# Editing a minibinder against a phage N-acetyltransferase

The target is an N-acetyltransferase from unclassified Caudoviricetes.

Target sequence: MGLEYQFIDDVSNRGLAFFWEKAKSSGRLEKFFYDRPEVSLPDFIRWCRNGSNLPWFILLNGELLAMFALNNVSGRTAWGHFCTLPCGVRRYEGMPLQIAVTVGMLAQWLYARKDGEYAIDRVLGTVAATNEPALKVAHLAGGRDVARLPGSCYIYSRRQNIDGIVTEHTRMTVPVSGLDL

Starting minibinder: MKYTPEEMMFLTITALFAIMKKSGKKKLTDEIFEKAYKLFEKNTDLTEKEKEKYRKKFKKRAEKMAKKMFGN

Modelled complex:
Amino acid sequence: MGLEYQFIDDVSNRGLAFFWEKAKSSGRLEKFFYDRPEVSLPDFIRWCRNGSNLPWFILLNGELLAMFALNNVSGRTAWGHFCTLPCGVRRYEGMPLQIAVTVGMLAQWLYARKDGEYAIDRVLGTVAATNEPALKVAHLAGGRDVARLPGSCYIYSRRQNIDGIVTEHTRMTVPVSGLDL
Amino acid sequence: MKYTPEEMMFLTITALFAIMKKSGKKKLTDEIFEKAYKLFEKNTDLTEKEKEKYRKKFKKRAEKMAKKMFGN
């Protein structure tokens, strides 16, 4: 296993532009921001910088794989979002890279401590019910469906409200349950 | 969901170093290694013979990752 992951939350505008271009050209940006018109590079930068969205970027051996973000942090619950670039669907020793980095990011969030206490107990996510690949990634990373909300996901490209599936990840459900340093 | 031992090793090591990075831990101490390895072992159905094999594999891969990330 010669893989080195970097989890970066300190990203330059040049790095954000690079991610934006890769995500846009692969259709992944539209899937991440599914509820609105095309997100321009300046809007993406503002979204990453506004302080309400806490983005993390994942590199594998220097290659950009994904963005993960937390927002709406309330108490010890936060909402998690992911955007995996196409290179993240590659496999290493039978494991899709996007699953491994998703588990890694969840572990970082769920096992992080502040003043000796876990900072977050639950990461919730919303996935449009028609987005089967994203649901599969969530489930493989140890997520459980905890609600189905009728019409809660507005899909701009379809001008249609689609049911949203609420997923939940906790230290009890992730594949590395019990990894407490 | 069940993962093979190789898959579980990859997941466990990925998560280990993600947590270490976030918490500012820069050395794979024996204590940290043992916690991660015991979790890996608990999450796989290894025979007693396989445990010896996979402990060596896990240690080698974790130490290689630590060297890449922290230079030690």
């Amino acid at each position: 296993m010669g893989l080195e992951y970097q989890f970066i939350d300190d990203v330059s505008n040049r790095g954000l532009a690079f991610f934006w271009e890769k995500a846009k050209s692969s259709g992944r940006l539209e899937k991440f921001f599914y509820d609105r018109p095309e997100v321009s590079l300046p809007d993406f930068i503002r979204w990453c910088r506004n302080g309400s969205n806490l983005p993390w970027f994942i590199l594998l051996n220097g290659e950009l794989l994904a963005m993960f973000a937390l927002n709406n942090v309330s108490g010890r619950t936060a909402w998690g979002h992911f955007c995996t670039l196409p290179c993240g669907v590659r496999r290493y020793e039978g494991m899709p890279l996007q699953i491994a980095v998703t588990v890694g990011m969840l572990a970082q969030w769920l096992y992080a401590r502040k003043d000796g206490e876990y900072a977050i107990d639950r990461v919730l996510g919303t996935v449009a019910a028609t987005n089967e690949p994203a649901l599969k990634v969530a489930h493989l990373a140890g997520g459980r469906d905890v609600a189905r909300l009728p019409g809660s996901c507005y899909i701009y490209s379809r001008r249609q409200n689609i049911d949203g599936i609420v997923t939940e990840h906790t230290r009890m459900t992730v594949p590395v349950s019990g990894l407490d340093l | 969901m069940k993962y093979t031992p190789e898959e579980m090793m990859f997941l466990t090591i990925t998560a280990l170093f993600a947590i270490m990075k976030k918490s500012g831990k820069k050395k794979l101490t024996d204590e940290i290694f043992e916690k991660a390895y015991k979790l890996f072992e608990k999450n796989t159905d290894l025979t007693e013979k396989e445990k010896e094999k996979y402990r060596k594999k896990f240690k080698k891969r974790a130490e290689k990752m630590a060297k890449k990330m922290f230079g030690n």

Every structure and binding change here comes from a computational assessment of predicted interfaces, not from measurement.

## Candidate 1: M8V and A36F

With M8V and A36F in place, the binder is predicted to hold the target far more loosely. Its Met8 (first helix) and Ala36 (second helix) originally just graze target Pro175 and Leu179, respectively. Phenylalanine may be too bulky here, but the edited complex is too uncertain to show the cause. Neither edit is kept.

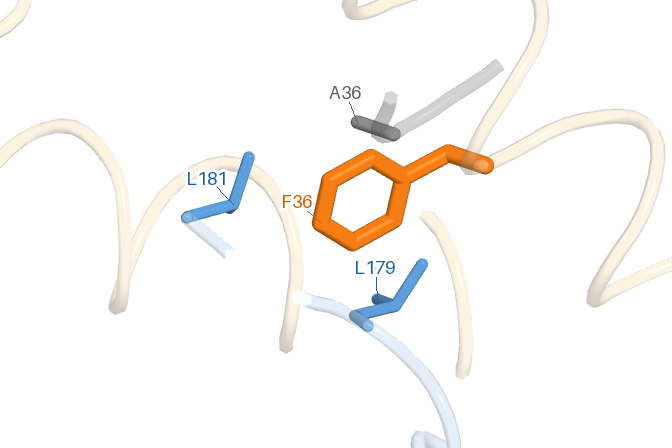
Binder edit A36F beside target Leu179 and Leu181, with the old side chain gray, the new one orange and target residues blue. The close-ups each come from a single predicted structure, whose polar contacts are dashed; the text follows the consensus of the predictions, so the two can differ.

## Candidate 2: F10L and A15V

For predicted binding, F10L with A15V is very harmful. In the binder's first helix, Phe10 lies against a greasy target patch including Leu3, Tyr92 and Met95, while Ala15 meets target Val176. The edits shrink one side chain and enlarge the other, and no reliable binding arrangement emerges. Either could be responsible, and both are dropped.

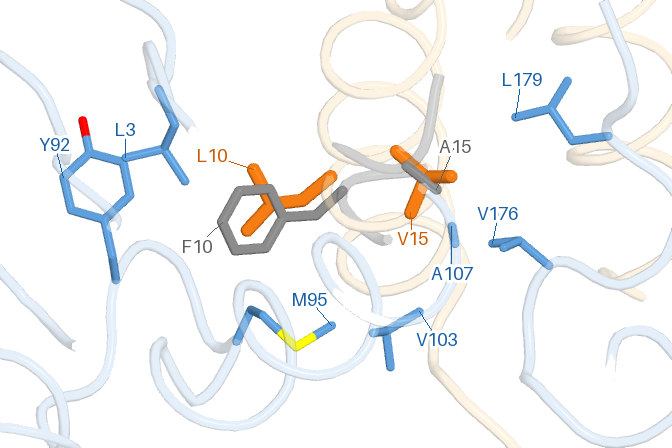
Binder edits F10L and A15V, with target residues including Leu3, Tyr92, Met95 and Val176.

## Candidate 3: M69E

M69E falls into the affinity-reducing class in the predictions, so the starting design stays. Binder Met69, in the third helix, brushes target Glu4 and Tyr5, whereas glutamate brushes only Glu4. Bringing two negative charges together is a plausible cost.

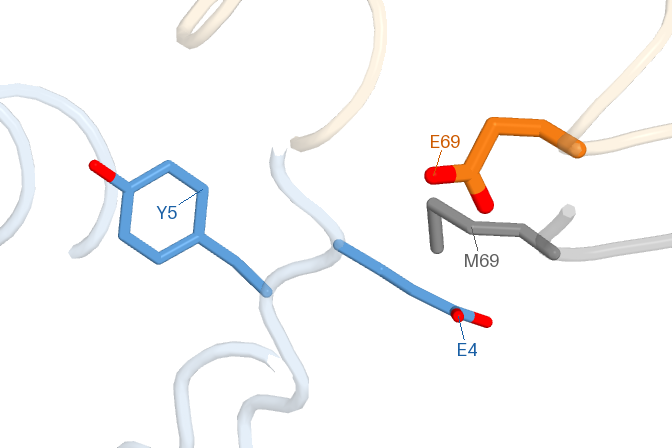
Binder edit M69E near target Glu4 and Tyr5.

## Candidate 4: L39V

Swap in L39V and the design ends up a stronger predicted binder, becoming the running best. Leu39, in the binder's second helix, rests along the target loop from Val176 to Leu179. Valine keeps those contacts except for Ser177. A shorter hydrophobic side chain may let the helix settle more comfortably against this loop.

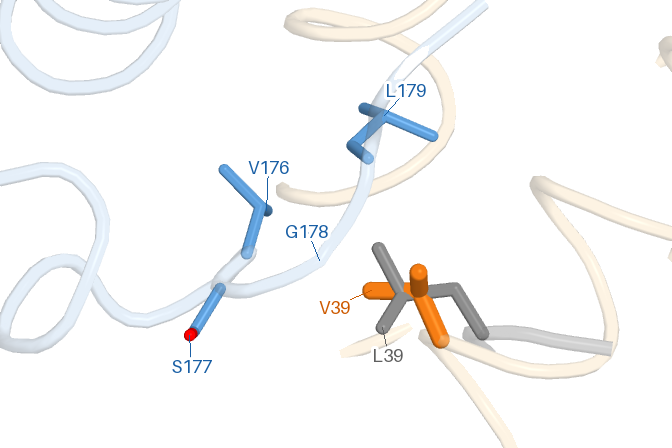
Binder edit L39V with target Val176, Ser177, Gly178 and Leu179.

## Candidate 5: L16F, K22L and K64V

Introduced into the running best, L16F, K22L and K64V produce a large loss in predicted binding and are discarded. Binder Phe16 adds target Leu179 to its position's Leu181 contact, Leu22 still meets target Gln108 and Ala112, and Val64 still skims target Gly2.

Elsewhere, binder Ala18 loses its contact with target Gly104 and its backbone hydrogen bond to Gln108, and binder Lys25 leaves target Leu181. This suggests a shifted first helix, though no single edit can be blamed.

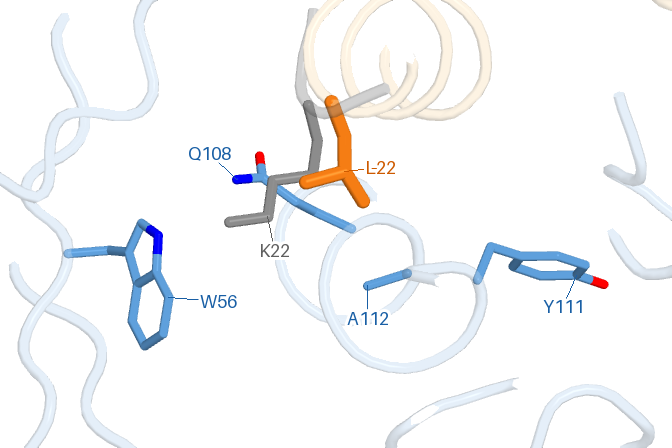
Binder edit K22L with target Trp56, Gln108, Tyr111 and Ala112.

## Candidate 6: L11I and T12V

L11I and T12V in the binder strengthen predicted binding, and both join the running best. In the first helix, position 11 keeps target Ala100 and Val103 while trading Met95 and Ile99 for Pro96. Position 12 stays at the fringe of target Val176 and Leu179.

Binder Glu7 also gains a salt bridge to target Arg91, although binder Tyr3 and Met8 ease away from target Pro175. The gain could reflect this repacking, or the removal of threonine's hydroxyl from greasy surroundings.

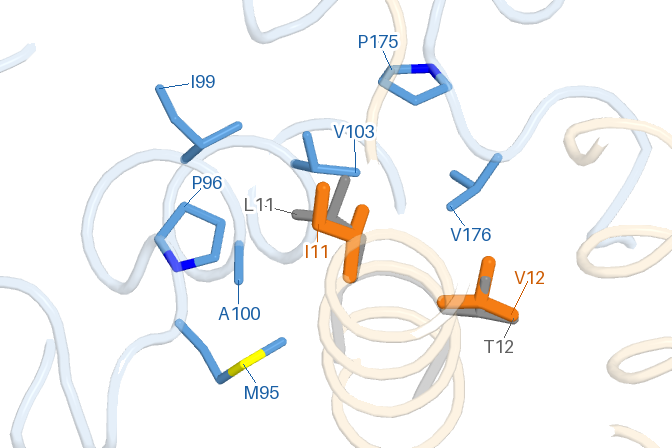
Binder edits L11I and T12V, with target residues including Met95, Pro96, Val103 and Val176.

## Candidate 7: E6K, I19G and K35A

Once E6K, I19G and K35A are made, the modelled grip is much looser, and the set is rejected. Beforehand, binder Glu6 touches target Met95, and binder Lys35 hydrogen-bonds to the backbone of target Asp180. Binder Ile19 nestles among target Ala107, Tyr111, Leu179 and Leu181. Glycine would empty that space and could destabilize the first helix, but without a dependable structure it is only a suspect.

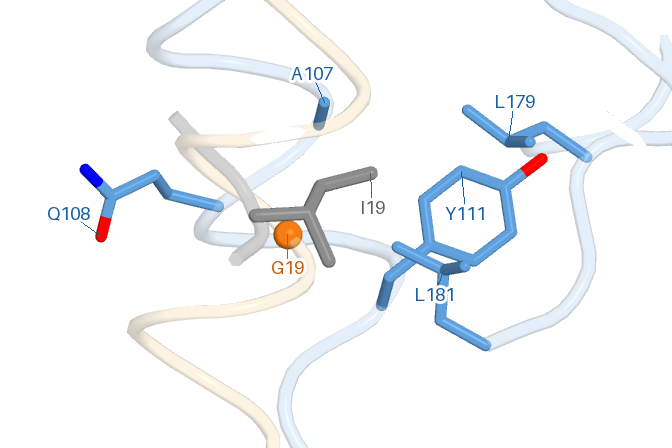
Binder edit I19G with target Ala107, Gln108, Tyr111, Leu179 and Leu181.

## Candidate 8: K68R

K68R is very damaging to predicted binding and is not kept. Lys68, in the binder's third helix, has no consistent partner, while arginine lightly touches the target's first four residues. Farther off, binder Glu7 loses its salt bridge to target Arg91, and first-helix contacts shift from target Pro96 toward Met95. The local contacts do not explain so large a loss.

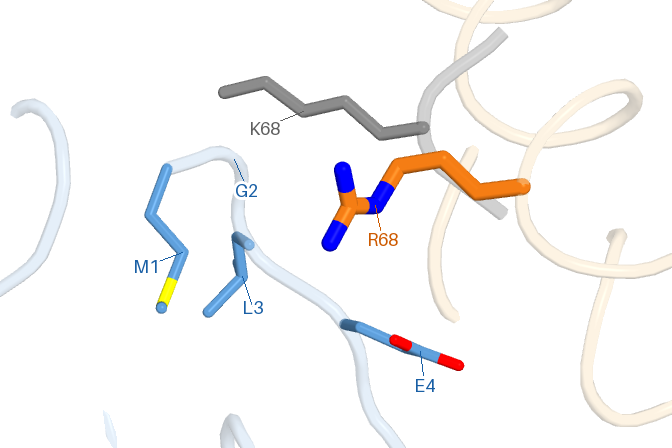
Binder edit K68R with target Met1, Gly2, Leu3 and Glu4.

## Candidate 9: A15L and I32Q

The predictions class A15L with I32Q as strongly affinity-reducing. In the running best, which stands, Ala15 meets target Val176 and second-helix Ile32 leans on target Leu181. The edited binder cannot be placed with confidence. Leucine may crowd a tight spot, or polar glutamine may be a poor partner for a hydrophobic neighbor.

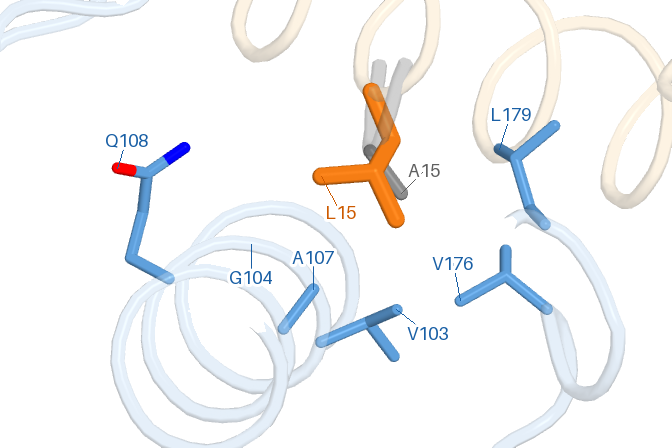
Binder edit A15L, with target residues including Val103, Gly104, Ala107 and Val176.

## Candidate 10: F10A and L16Y

Swap in F10A and L16Y and the result is a far weaker predicted binder, with no trustworthy docking arrangement. Binder Phe10 normally covers target Met95, Pro96, Leu97 and Ala100, a surface alanine is unlikely to span. Tyrosine meanwhile brings bulk and a hydroxyl to where binder Leu16 meets target Leu181. Either could hurt, and neither is retained.

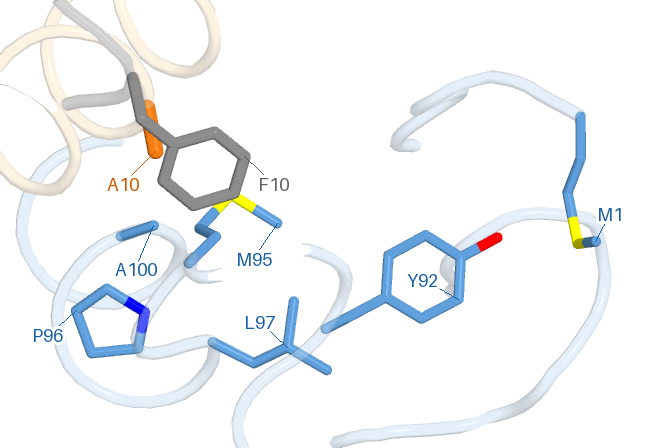
Binder edit F10A, with target residues including Met95, Pro96, Leu97 and Ala100.

## Candidate 11: M8W, I11V and V12M

Added to the running best, M8W, I11V and V12M produce a steep drop in expected binding and are set aside. Binder Trp8 and Met12 make fuller contact with target Pro175 and Val176, respectively, while binder Val11 exchanges target Pro96 for Met95. Binder Glu7 loses target Arg91 and Pro96. The added bulk may displace the helix, so more local contact need not mean a better fit.

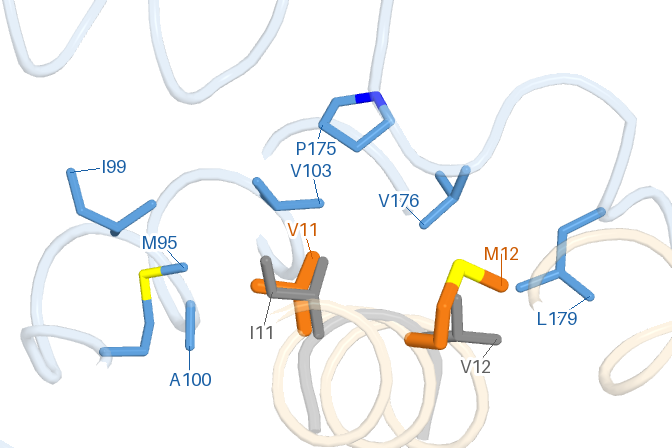
Binder edits I11V and V12M, with target residues including Met95, Val103, Pro175 and Val176.

## Candidate 12: E6G

E6G in the binder leaves predicted binding about as it is, and the running best keeps Glu6. This residue, early in the first helix, rests on target Met95, which glycine hardly reaches. That contact appears to contribute little.

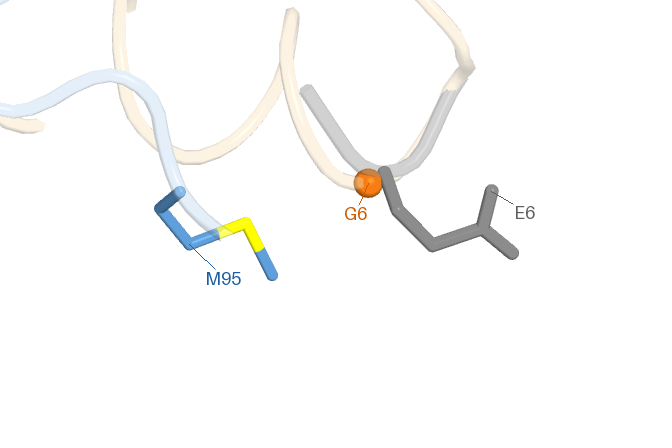
Binder edit E6G beside target Met95.

## Candidate 13: Y3Q, I19V and V39L

Once it carries Y3Q, I19V and V39L, the binder is expected to bind much more loosely, so all three are dropped. Tyr3, in the binder's opening loop, normally hydrogen-bonds to the backbone of target Leu140. I19V trims the side chain facing target Ala107 and Tyr111, and V39L undoes an earlier gain. No convincing complex is predicted, and the effects cannot be separated.

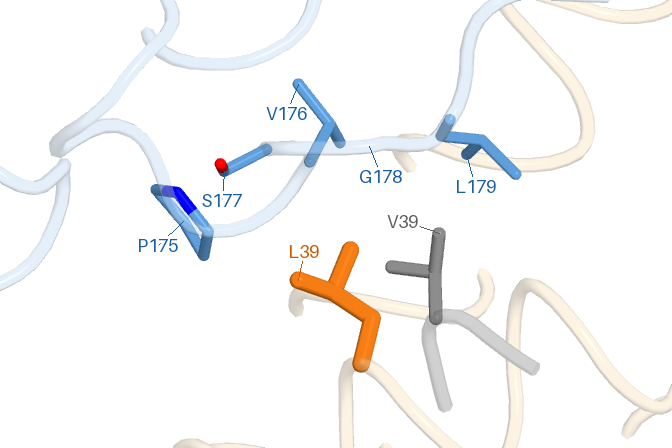
Binder edit V39L with the target stretch from Pro175 to Leu179.

## Candidate 14: V39A

For modelled binding, V39A is sharply detrimental, and valine stays. Binder Val39 reaches target Val176, Gly178 and Leu179, but alanine retains only Leu179. The salt bridge from binder Glu7 to target Arg91 also disappears. With leucine less favorable too, this site seems to prefer an intermediate size.

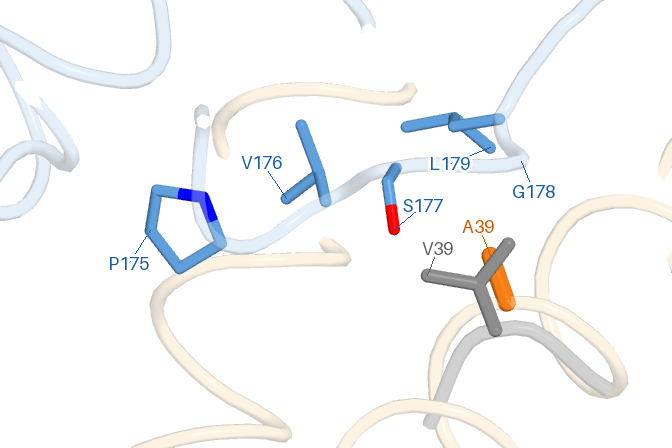
Binder edit V39A with target Pro175, Val176, Ser177, Gly178 and Leu179.

## Candidate 15: E7Q, F10V and M69E

Together, E7Q, F10V and M69E are predicted to enhance affinity, and all enter the running best. Binder Gln7 gives up the salt bridge to target Arg91, instead hydrogen-bonding to the backbone of target Gly94 and touching Met95. Binder Val10 keeps target Met95 and gains Tyr92, while leaving Pro96, Leu97 and Ala100. Binder Tyr3 and Ile11 also pick up target Met95.

Binder Glu69 sits near the like-charged target Glu4, and M69E was unfavorable alone in the starting design. A better fit around target Met95 may outweigh that cost, but no edit can be credited individually.

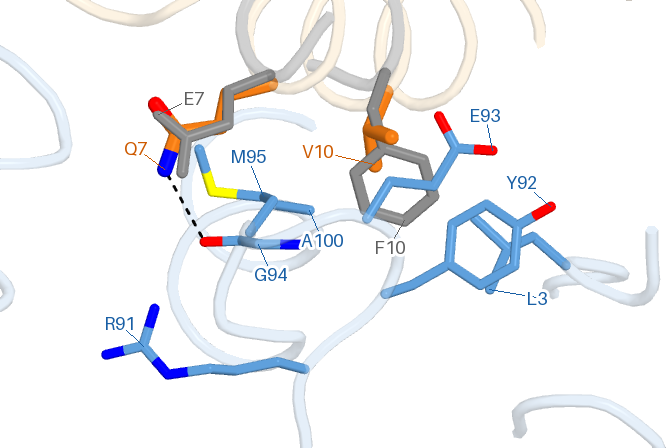
Binder edits F10V and E7Q, with target residues including Arg91, Tyr92, Gly94 and Met95.

## What the predictions favor

Candidate 15 is the overall best, with far better predicted binding than the starting design. It carries E7Q, F10V, L11I, T12V, L39V and M69E.

Final sequence: MKYTPEQMMVIVITALFAIMKKSGKKKLTDEIFEKAYKVFEKNTDLTEKEKEKYRKKFKKRAEKMAKKEFGN

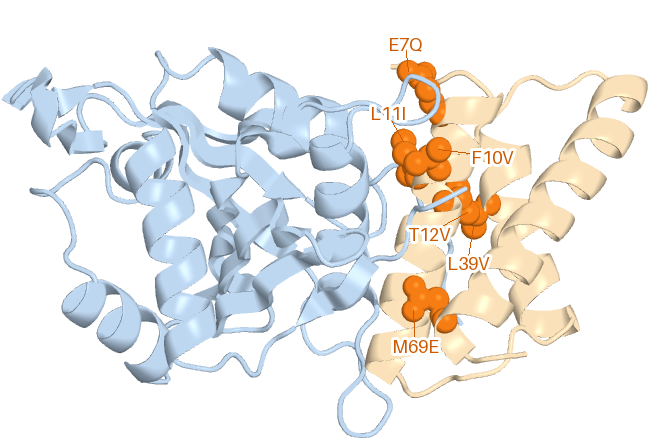
The whole final complex, with the target pale blue, the binder pale orange and side chains that differ from the start as orange spheres.

The predictions favor a largely hydrophobic face on the binder's first helix. Val10 and Ile11 gather around target Met95, a small Ala15 meets target Val176, and Ile19 fills the space beside target Tyr111. Binder Leu16 and Ile32 cover target Leu181. The clearest size preference is at binder position 39, where valine beats both leucine and alanine.

Around this face, the favored design has polar side chains that hydrogen-bond to the target's backbone, including binder Tyr3, Gln7 and Lys35. The salt bridge to target Arg91 appears dispensable.

On the binder, the predictions argue against arginine at 68 and against glutamate at 69 as a lone edit. More tentatively, since these edits came in groups, they favor keeping a full-sized isoleucine at 19 and avoiding extra bulk at 15 or aromatic rings at 16.